# Fitting a minibinder to the helices and strand of TatD

The target, the bacterial hydrolase TatD, poses a problem of mixed chemistry. The site combines greasy helical side chains, a strand with backbone groups available for hydrogen bonding, and a polar loop, with charges of both signs scattered around them. A binder has to cover nonpolar surface without leaving polar groups buried and unpaired.

The target sequence, which may be one domain of the protein: MYKDEKIANYSQEHKDKIIGSRKKLQEFFFKSQLLLAKEHKLPVIIHNRDSKEDVLRILKEIDYKNFIFHCYSENLEYAEKLIAFSDICKISFS

The starting 79-residue minibinder: PTIREILAEAERYRDDPDAQFVISLDELIELVEDNLSPEGLARAMEQIVRAFEAIGFDLVPIAASLETETMTFARRPRQ

A model of the two together, with the target as the first chain:
């Protein structure tokens, strides 16, 4: 029963800030996963549905090119952008 | 739960080839000191990876997206 009680100690405004900043934390987490992969020289498997422009922006920001888009469902134009950024990336259609 | 507690639980399943353990973003944030940054979070993730590897669990390849908030560790395949 602890989790509800700890959250209840926060004002509603503070709770709203935590929820509103979740997208920033998701971005930090994605960047952290890329940094981890970069340090270990591991490929990153990307399964993205609705955030493709943010994904490419962040890949460029971290400058990590060893990625695999899994179950690719985006258009050809986006795939061309990925290949232009990374000559070693892979795009899987299934 | 702390990482030490999660690892202790994971060790109890070392003979289960299907065992998986998931570390959430919320749990990772608790491990990072007061300055949340991509670099600090990556260091915390590295420590967790090494700890799980020491007890026979490997990081599942990073399935990343802006909607993904977990790391998953699975039993190392037997030879």
């Amino acid at each position: 029963m602890y989790k509800d009680e700890k959250i209840a100690n926060y004002s509603q405004e503070h709770k709203d800030k935590i929820i509103g900043s979740r997208k920033k934390l998701q971005e930090f987490f994605f960047k952290s996963q890329l940094l981890l992969a970069k340090e270990h020289k591991l490929p990153v498997i990307i399964h993205n549905r609705d955030s493709k422009e943010d994904v490419l922006r962040i890949l460029k920001e971290i400058d990590y090119k060893n990625f695999i888009f899994h179950c690719y469902s985006e258009n050809l134009e986006y795939a061309e952008k990925l290949i232009a950024f990374s000559d070693i990336c892979k795009i899987s259609f299934s | 739960p702390t990482i030490r507690e999660i690892l202790a639980e994971a060790e109890r399943y070392r003979d289960d080839p299907d065992a998986q353990f998931v570390i959430s973003l919320d749990e990772l944030i608790e491990l990072v000191e007061d300055n949340l940054s991509p670099e600090g979070l990556a260091r915390a993730m590295e420590q967790i990876v090494r700890a799980f590897e020491a007890i026979g669990f490997d990081l599942v390849p990073i399935a990343a997206s802006l909607e993904t908030e977990t790391m998953t560790f699975a039993r190392r395949p037997r030879q």

All structures and binding effects here are computed, and only experiment could confirm them. Each mutant is made from the best design so far, the parent, and compared with it. Mutations always refer to the binder.

## The binder's third helix and the loop before it

The first mutant is L41F+A63I, which enlarges one hydrophobic side chain in the third helix and another in the second strand. The starting design has no reliable placement on TatD, so neither old residue has a known partner. Predicted affinity is essentially unchanged. The mutant cannot be placed either, and the starting design remains the parent.

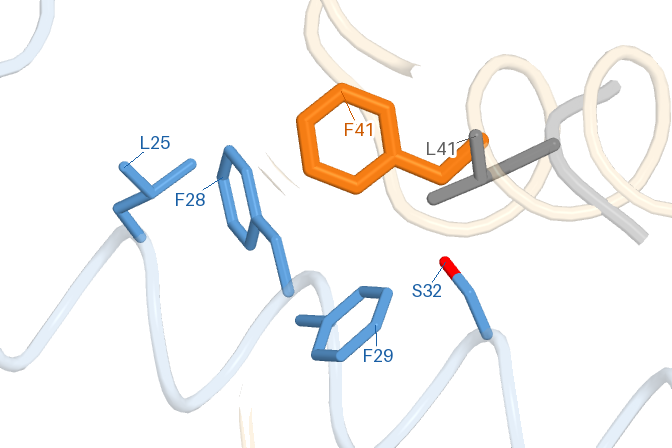
L41F near target L25, F28, F29 and S32, with the old side chain in gray, the new one in orange and target residues in blue. Only one of the repeated predictions is pictured each time, with dashes for its possible hydrogen bonds; some don't hold up in repeat predictions, and the text doesn't count them.

G40S+E46R gives a helical glycine a small polar side chain and reverses a charge farther along the same helix, again at positions with no assignable contacts. The pair is predicted to leave binding about where it was. No defined complex emerges, and both mutations are dropped.

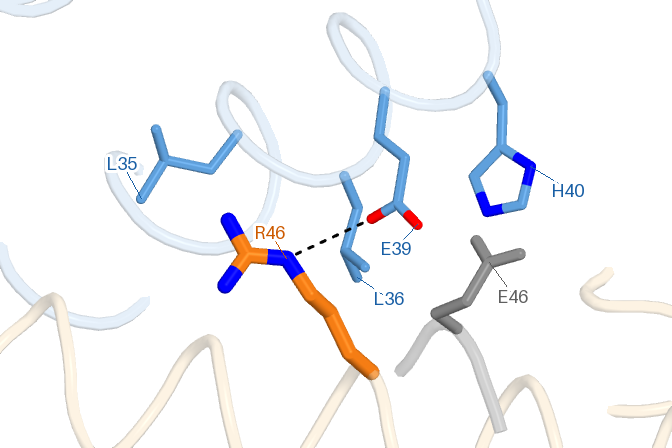
E46R with target L35, L36, E39 and H40.

L36P puts a proline into the loop leading to that helix, replacing a leucine whose partners are likewise unknown. Predicted affinity hardly moves. Proline restricts the backbone, but that does not settle the binder on the target here, and the parent stays.

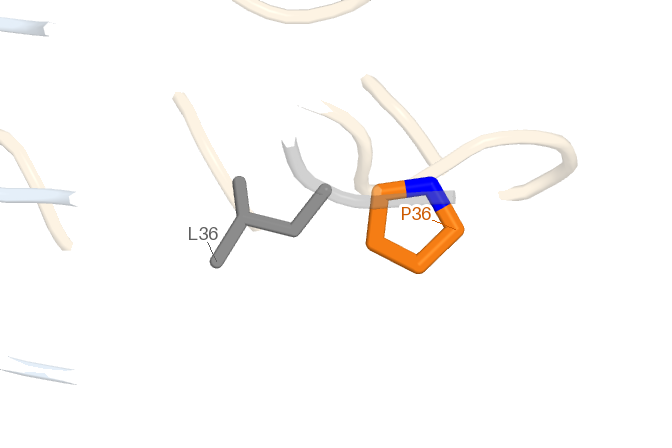
L36P, with no target residue close enough to be drawn.

E39D+A42P shortens an acid and introduces a proline near the start of the third helix, where neither old residue has an established contact. Again there is no appreciable change in predicted binding, and the pair is set aside. Proline can disturb a helix, but with both complexes undefined, any such cost could go unseen.

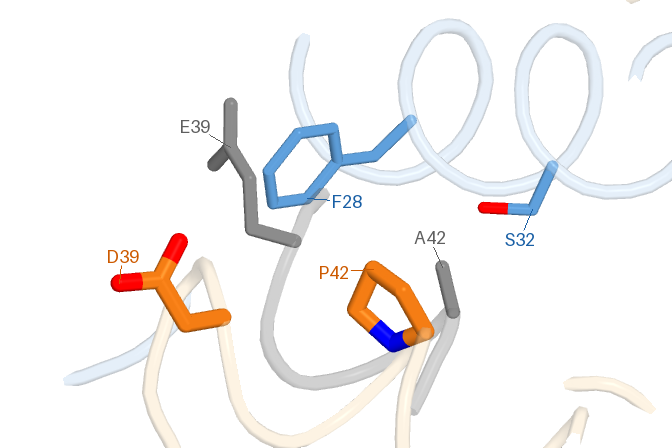
A42P and E39D with target F28 and S32.

L36Y+E46R tries an aromatic ring in the loop alongside the earlier charge reversal, still with no known partners for the leucine or glutamate. Predicted affinity stays level, the placement remains uncertain, and the parent is kept. Ties between such poorly defined complexes say little about what each position prefers.

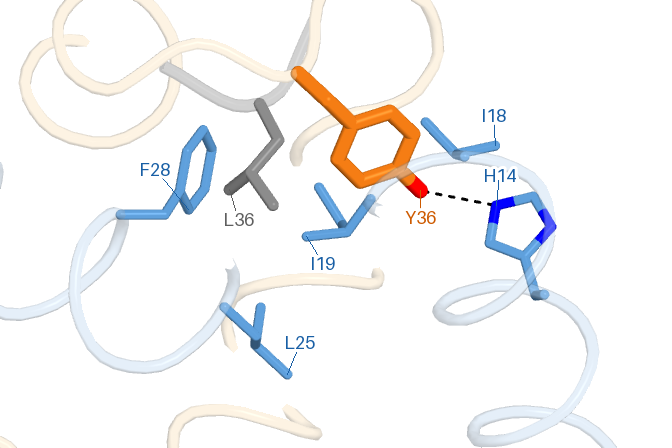
L36Y with target H14, I18, I19, L25 and F28.

## The face around target L25, F29 and Q33

P1M+M71I changes the binder's first residue and a methionine in its third strand, neither with an assignable contact. Predicted affinity is higher, and this mutant becomes the parent. The binder now has a credible placement, with its I71 against target F29 and Q33, while its M1 makes no lasting contact. Isoleucine is β-branched, suits strands and is less flexible than methionine, so it may offer a firmer surface to the aromatic ring. That makes M71I the likelier contributor, though the two mutations are not separated.

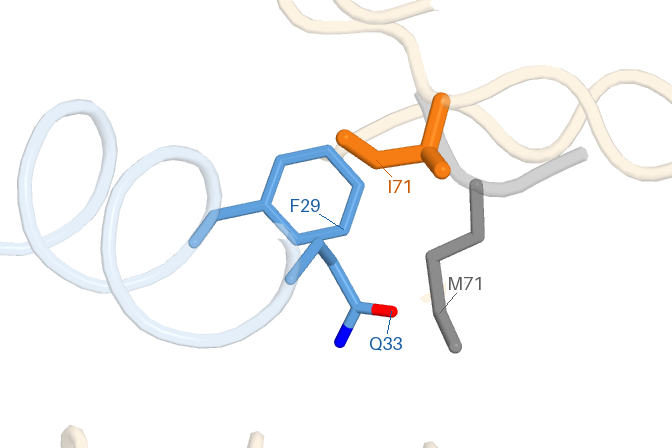
M71I with target F29 and Q33.

L36P is now tried in this parent, where the binder's L36 rests against target L25. This time it is predicted to improve binding, and it is carried forward. The proline touches the same target leucine, so the gain may come from stiffening the loop while keeping a nonpolar contact. A mutation that made no difference to the starting design can evidently matter once there is an interface to support.

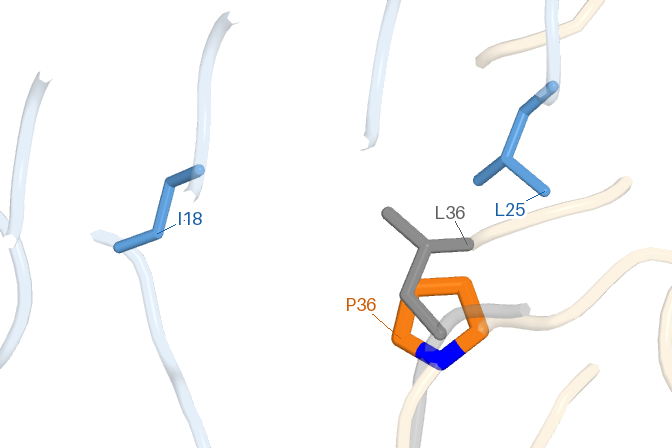
L36P with target I18 and L25.

N35G+I71M changes a loop asparagine that has no persistent target contact and restores methionine in place of the isoleucine lying against target F29 and Q33. Predicted affinity is much lower, and the parent stands. The complex loses its defined arrangement. This fits a role for the binder's I71, although glycine could also loosen the loop beside its P36.

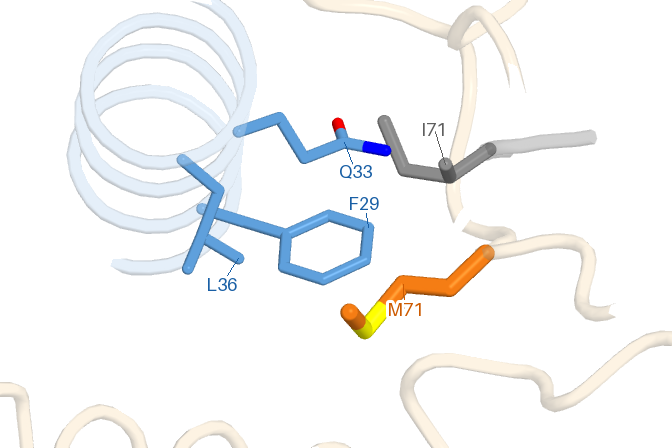
I71M with target F29, Q33 and L36.

L25M alters the binder's second helix, at a leucine nestled among target R22, L25, Q26 and F29. The single mutation is predicted to impair binding severely and is rejected. Methionine keeps the same neighbors, but elsewhere the binder's L66 loses target D54 and I58, while its A64 gains target Q33. The local contacts do not explain so large a loss. Perhaps the longer, more flexible chain fits less snugly and changes how the rest of the binder sits.

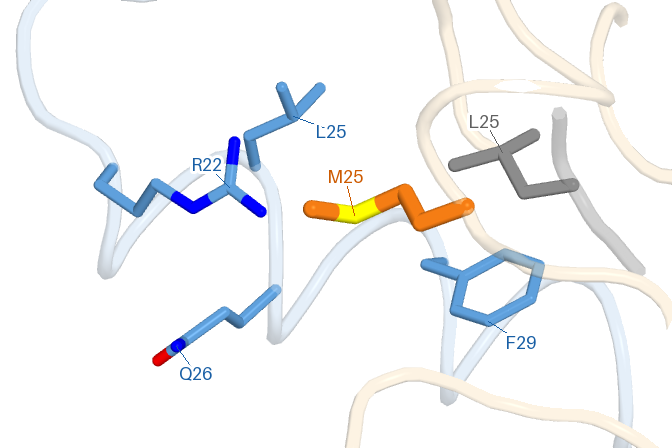
L25M with target R22, L25, Q26 and F29.

A54E+I71L adds an acid at a third-helix position with no regular target partner and swaps the isoleucine on target F29 and Q33 for its isomer. Predicted affinity is lower, so neither is kept. The binder shifts, and its L71 meets target L36 instead, while its E54 remains without a partner. Binder P36 and P38 leave target L25, and P38 moves toward target K31 and S32. Side-chain shape at position 71 may therefore matter beyond hydrophobicity, though the added charge could share the blame.

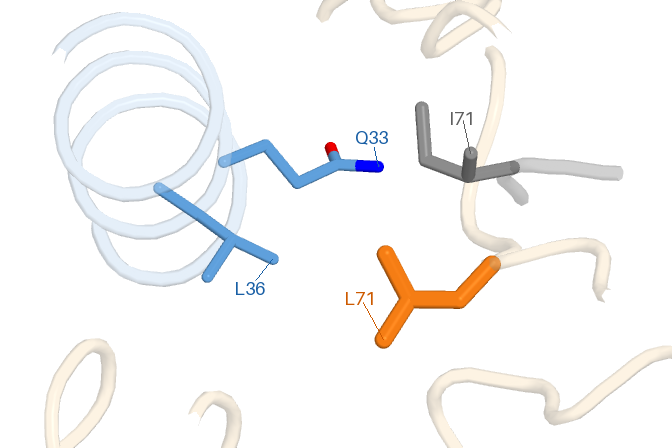
I71L with target Q33 and L36.

F52A removes a large ring from the third helix, one that makes no sustained contact with TatD. It is predicted to impair binding, and the phenylalanine stays. The alanine does not engage the target either, yet the binder slides: its L25 loses target R22 and Q26, its P36 loses target L25, and its P38 moves to target K31 and S32. The ring probably supports the binder's own fold, holding the contact residues in register.

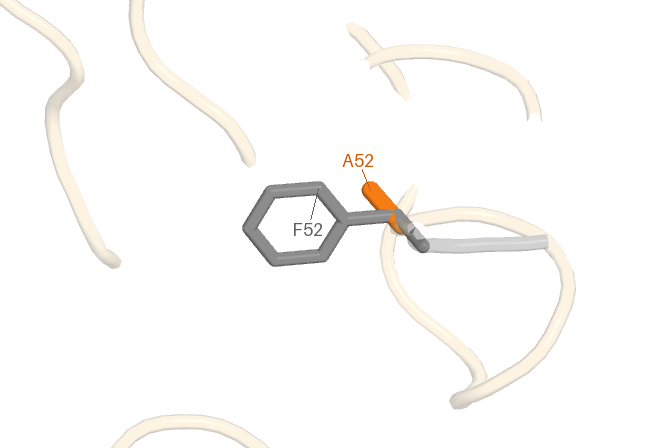
F52A, with no target residue near enough to be shown.

## The polar rim and the strand pairing

Q47R+E67D+E69M changes a helical glutamine with no steady partner and two loop glutamates. Binder E67 lies along target N48 and R49 and hydrogen-bonds to the backbone of target R49, D50 and S51, despite the nearby negative charge of D50. Binder E69 forms a salt bridge with target R22 and a hydrogen bond with target Q26. Predicted affinity is far lower, and the mutant is discarded. No reliable complex remains. Aspartate may be too short to reach the backbone, and methionine cannot form the salt bridge, but the individual costs are unresolved.

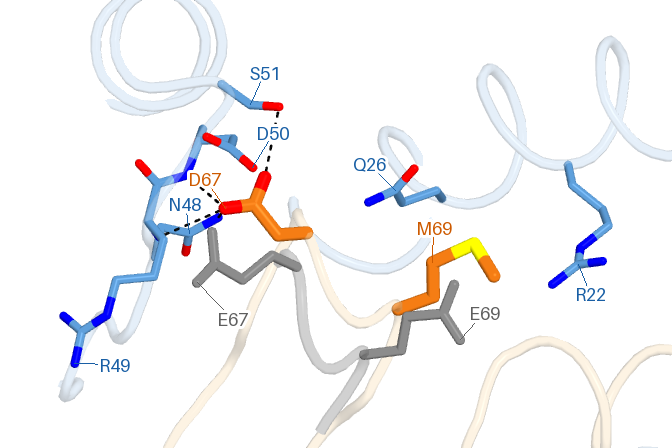
E67D and E69M with target R22, Q26, N48, R49, D50 and S51.

P38V+I62Y replaces a third-helix proline that contacts target L25 and F28, and a second-strand isoleucine whose backbone hydrogen-bonds to that of target I45. Together they are predicted to impair binding greatly, leaving the parent in place. The docking becomes uncertain. Valine may shape the start of the helix less well, and although tyrosine has the same backbone groups as isoleucine, its ring could disturb the packing that aligns the strand.

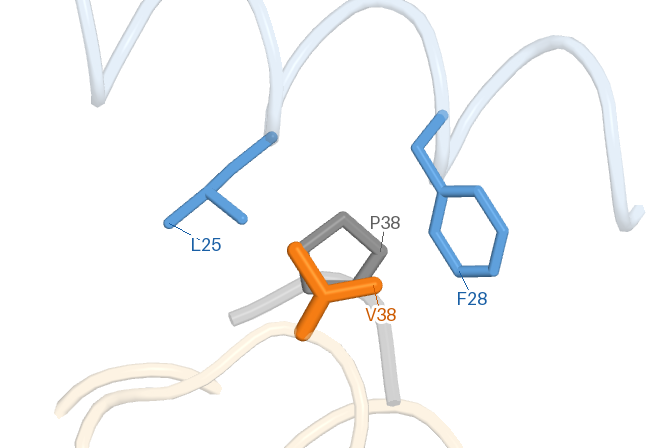
P38V with target L25 and F28.

E67V+E69Y+F73E removes both glutamates, with their bonds to the target's R49–S51 loop, R22 and Q26, and puts an acid in place of a third-strand phenylalanine that only grazes target Q33. Predicted affinity is again much lower, and nothing is retained. The binder has no settled position. Valine's side chain cannot hydrogen-bond and tyrosine lacks the charge to pair with arginine, which are plausible causes, as is the loss of nonpolar bulk at position 73.

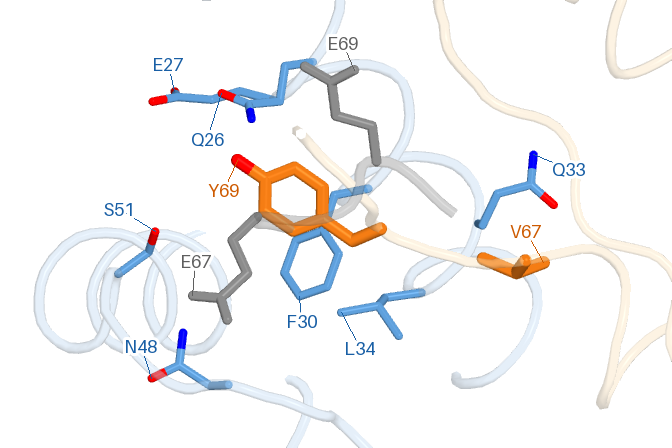
E67V and E69Y with target Q26, E27, F30, Q33, L34, N48 and S51.

I62S+E69D trims both the isoleucine paired with target I45 and the glutamate that reaches target R22 and Q26. A large drop in predicted affinity follows, and the parent is unchanged. The complex is no longer well defined, even though position 69 keeps its charge. Reach may matter as much as charge there, or serine may support the strand poorly; this pair cannot distinguish the two.

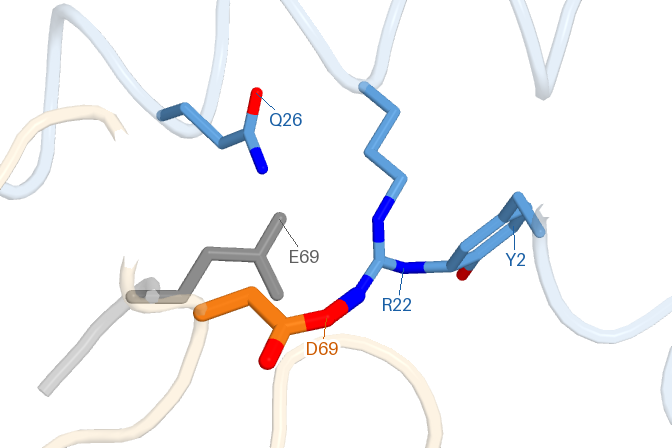
E69D with target Y2, R22 and Q26.

## The third helix against the target's helix

M45T changes a third-helix methionine that only brushes target F29 and Q33. It is predicted to impair binding sharply and is not kept. The binder loses its reliable placement, a greater effect than such light contacts would suggest. Threonine is shorter, more polar and less suited to a helix, so it may weaken both the binder's own packing and its fit to TatD.

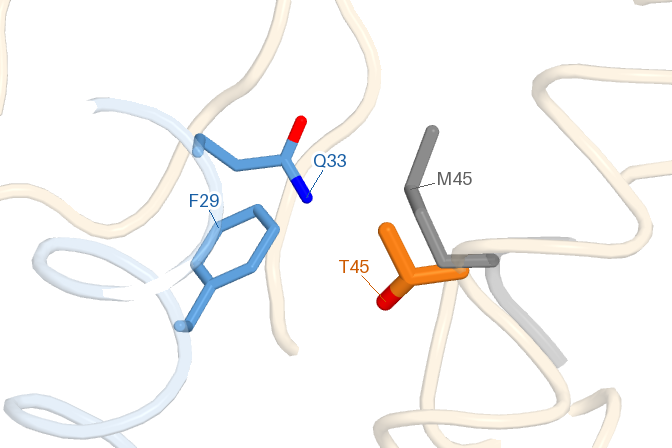
M45T with target F29 and Q33.

A42L+E46R+A63V enlarges a helical alanine touching target F28, reverses the charge of a glutamate with no steady partner, and enlarges a strand alanine touching target I45. Predicted affinity is much higher, and this mutant becomes the parent. Binder L42 reaches target L35 and L36, binder R46 forms a salt bridge with target E39, and binder V63 lightly contacts target Q33, V44, I45 and H47. The rest of the helix also adjusts, bringing binder P38, L41 and M45 against target K31, F29 and S32 respectively. Meanwhile binder L25 gives up target R22 and Q26, and binder P38 leaves target L25.

The likely benefit is broader hydrophobic cover with a complementary charge at its edge, but no single mutation can be credited. E46R also appeared in two mutants with unchanged predicted binding, so any contribution it makes probably depends on the surrounding interface.

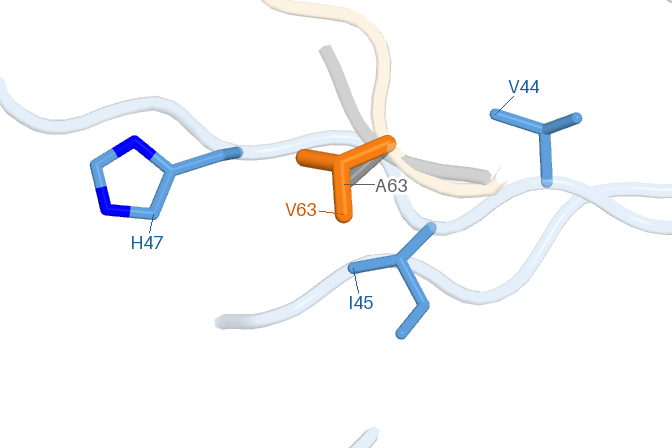
A63V with target V44, I45 and H47.

## What TatD asks of a binder

That last mutant is the best design overall. It carries P1M+L36P+A42L+E46R+A63V+M71I, has a confidently modelled interface, and has much higher predicted affinity than the start.

Its sequence: MTIREILAEAERYRDDPDAQFVISLDELIELVEDNPSPEGLLRAMRQIVRAFEAIGFDLVPIVASLETETITFARRPRQ

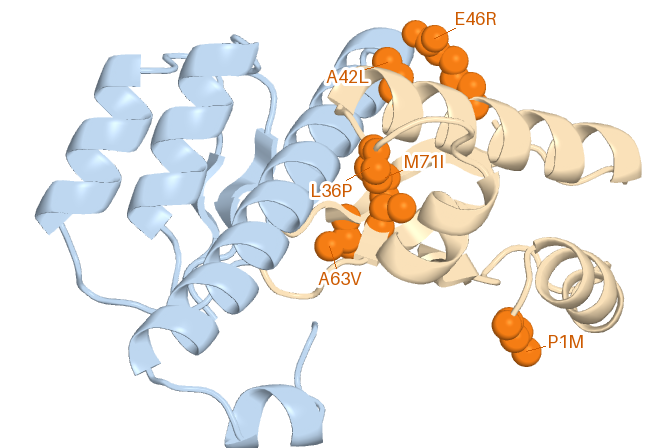
The final complex, with the target in pale blue, the binder in pale orange and side chains that differ from the start as orange spheres.

The predictions favor closely fitted nonpolar side chains over target L25, F28, F29, L35 and L36. The binder supplies these through L25, L28 and I29 in its second helix, P36 in the loop, P38, L41, L42 and M45 in its third helix, and I71 and F73 in its third strand. The clearest single-mutation evidence is for leucine at 25, proline at 36 and methionine at 45, while isoleucine at 71 is supported by paired mutations.

Beside this patch, the modelled binder pairs the backbone of its I62 and A64 with target I45 and H47, with valine between them at 63, and lays its L66 against target F30 and V55. At the rim, the predictions favor charged side chains that can reach their partners: binder E67 for the target's R49–S51 loop, binder E69 and D26 for target R22, and binder R46 for target E39.

They argue against mutants that shorten or neutralize those glutamates, or that put a large ring or small polar residue at binder position 62, although these changes were only tested in combination. They also argue against assuming that similar hydrophobic residues are interchangeable, and against stripping out a bulky residue such as binder F52 merely because it does not touch the target.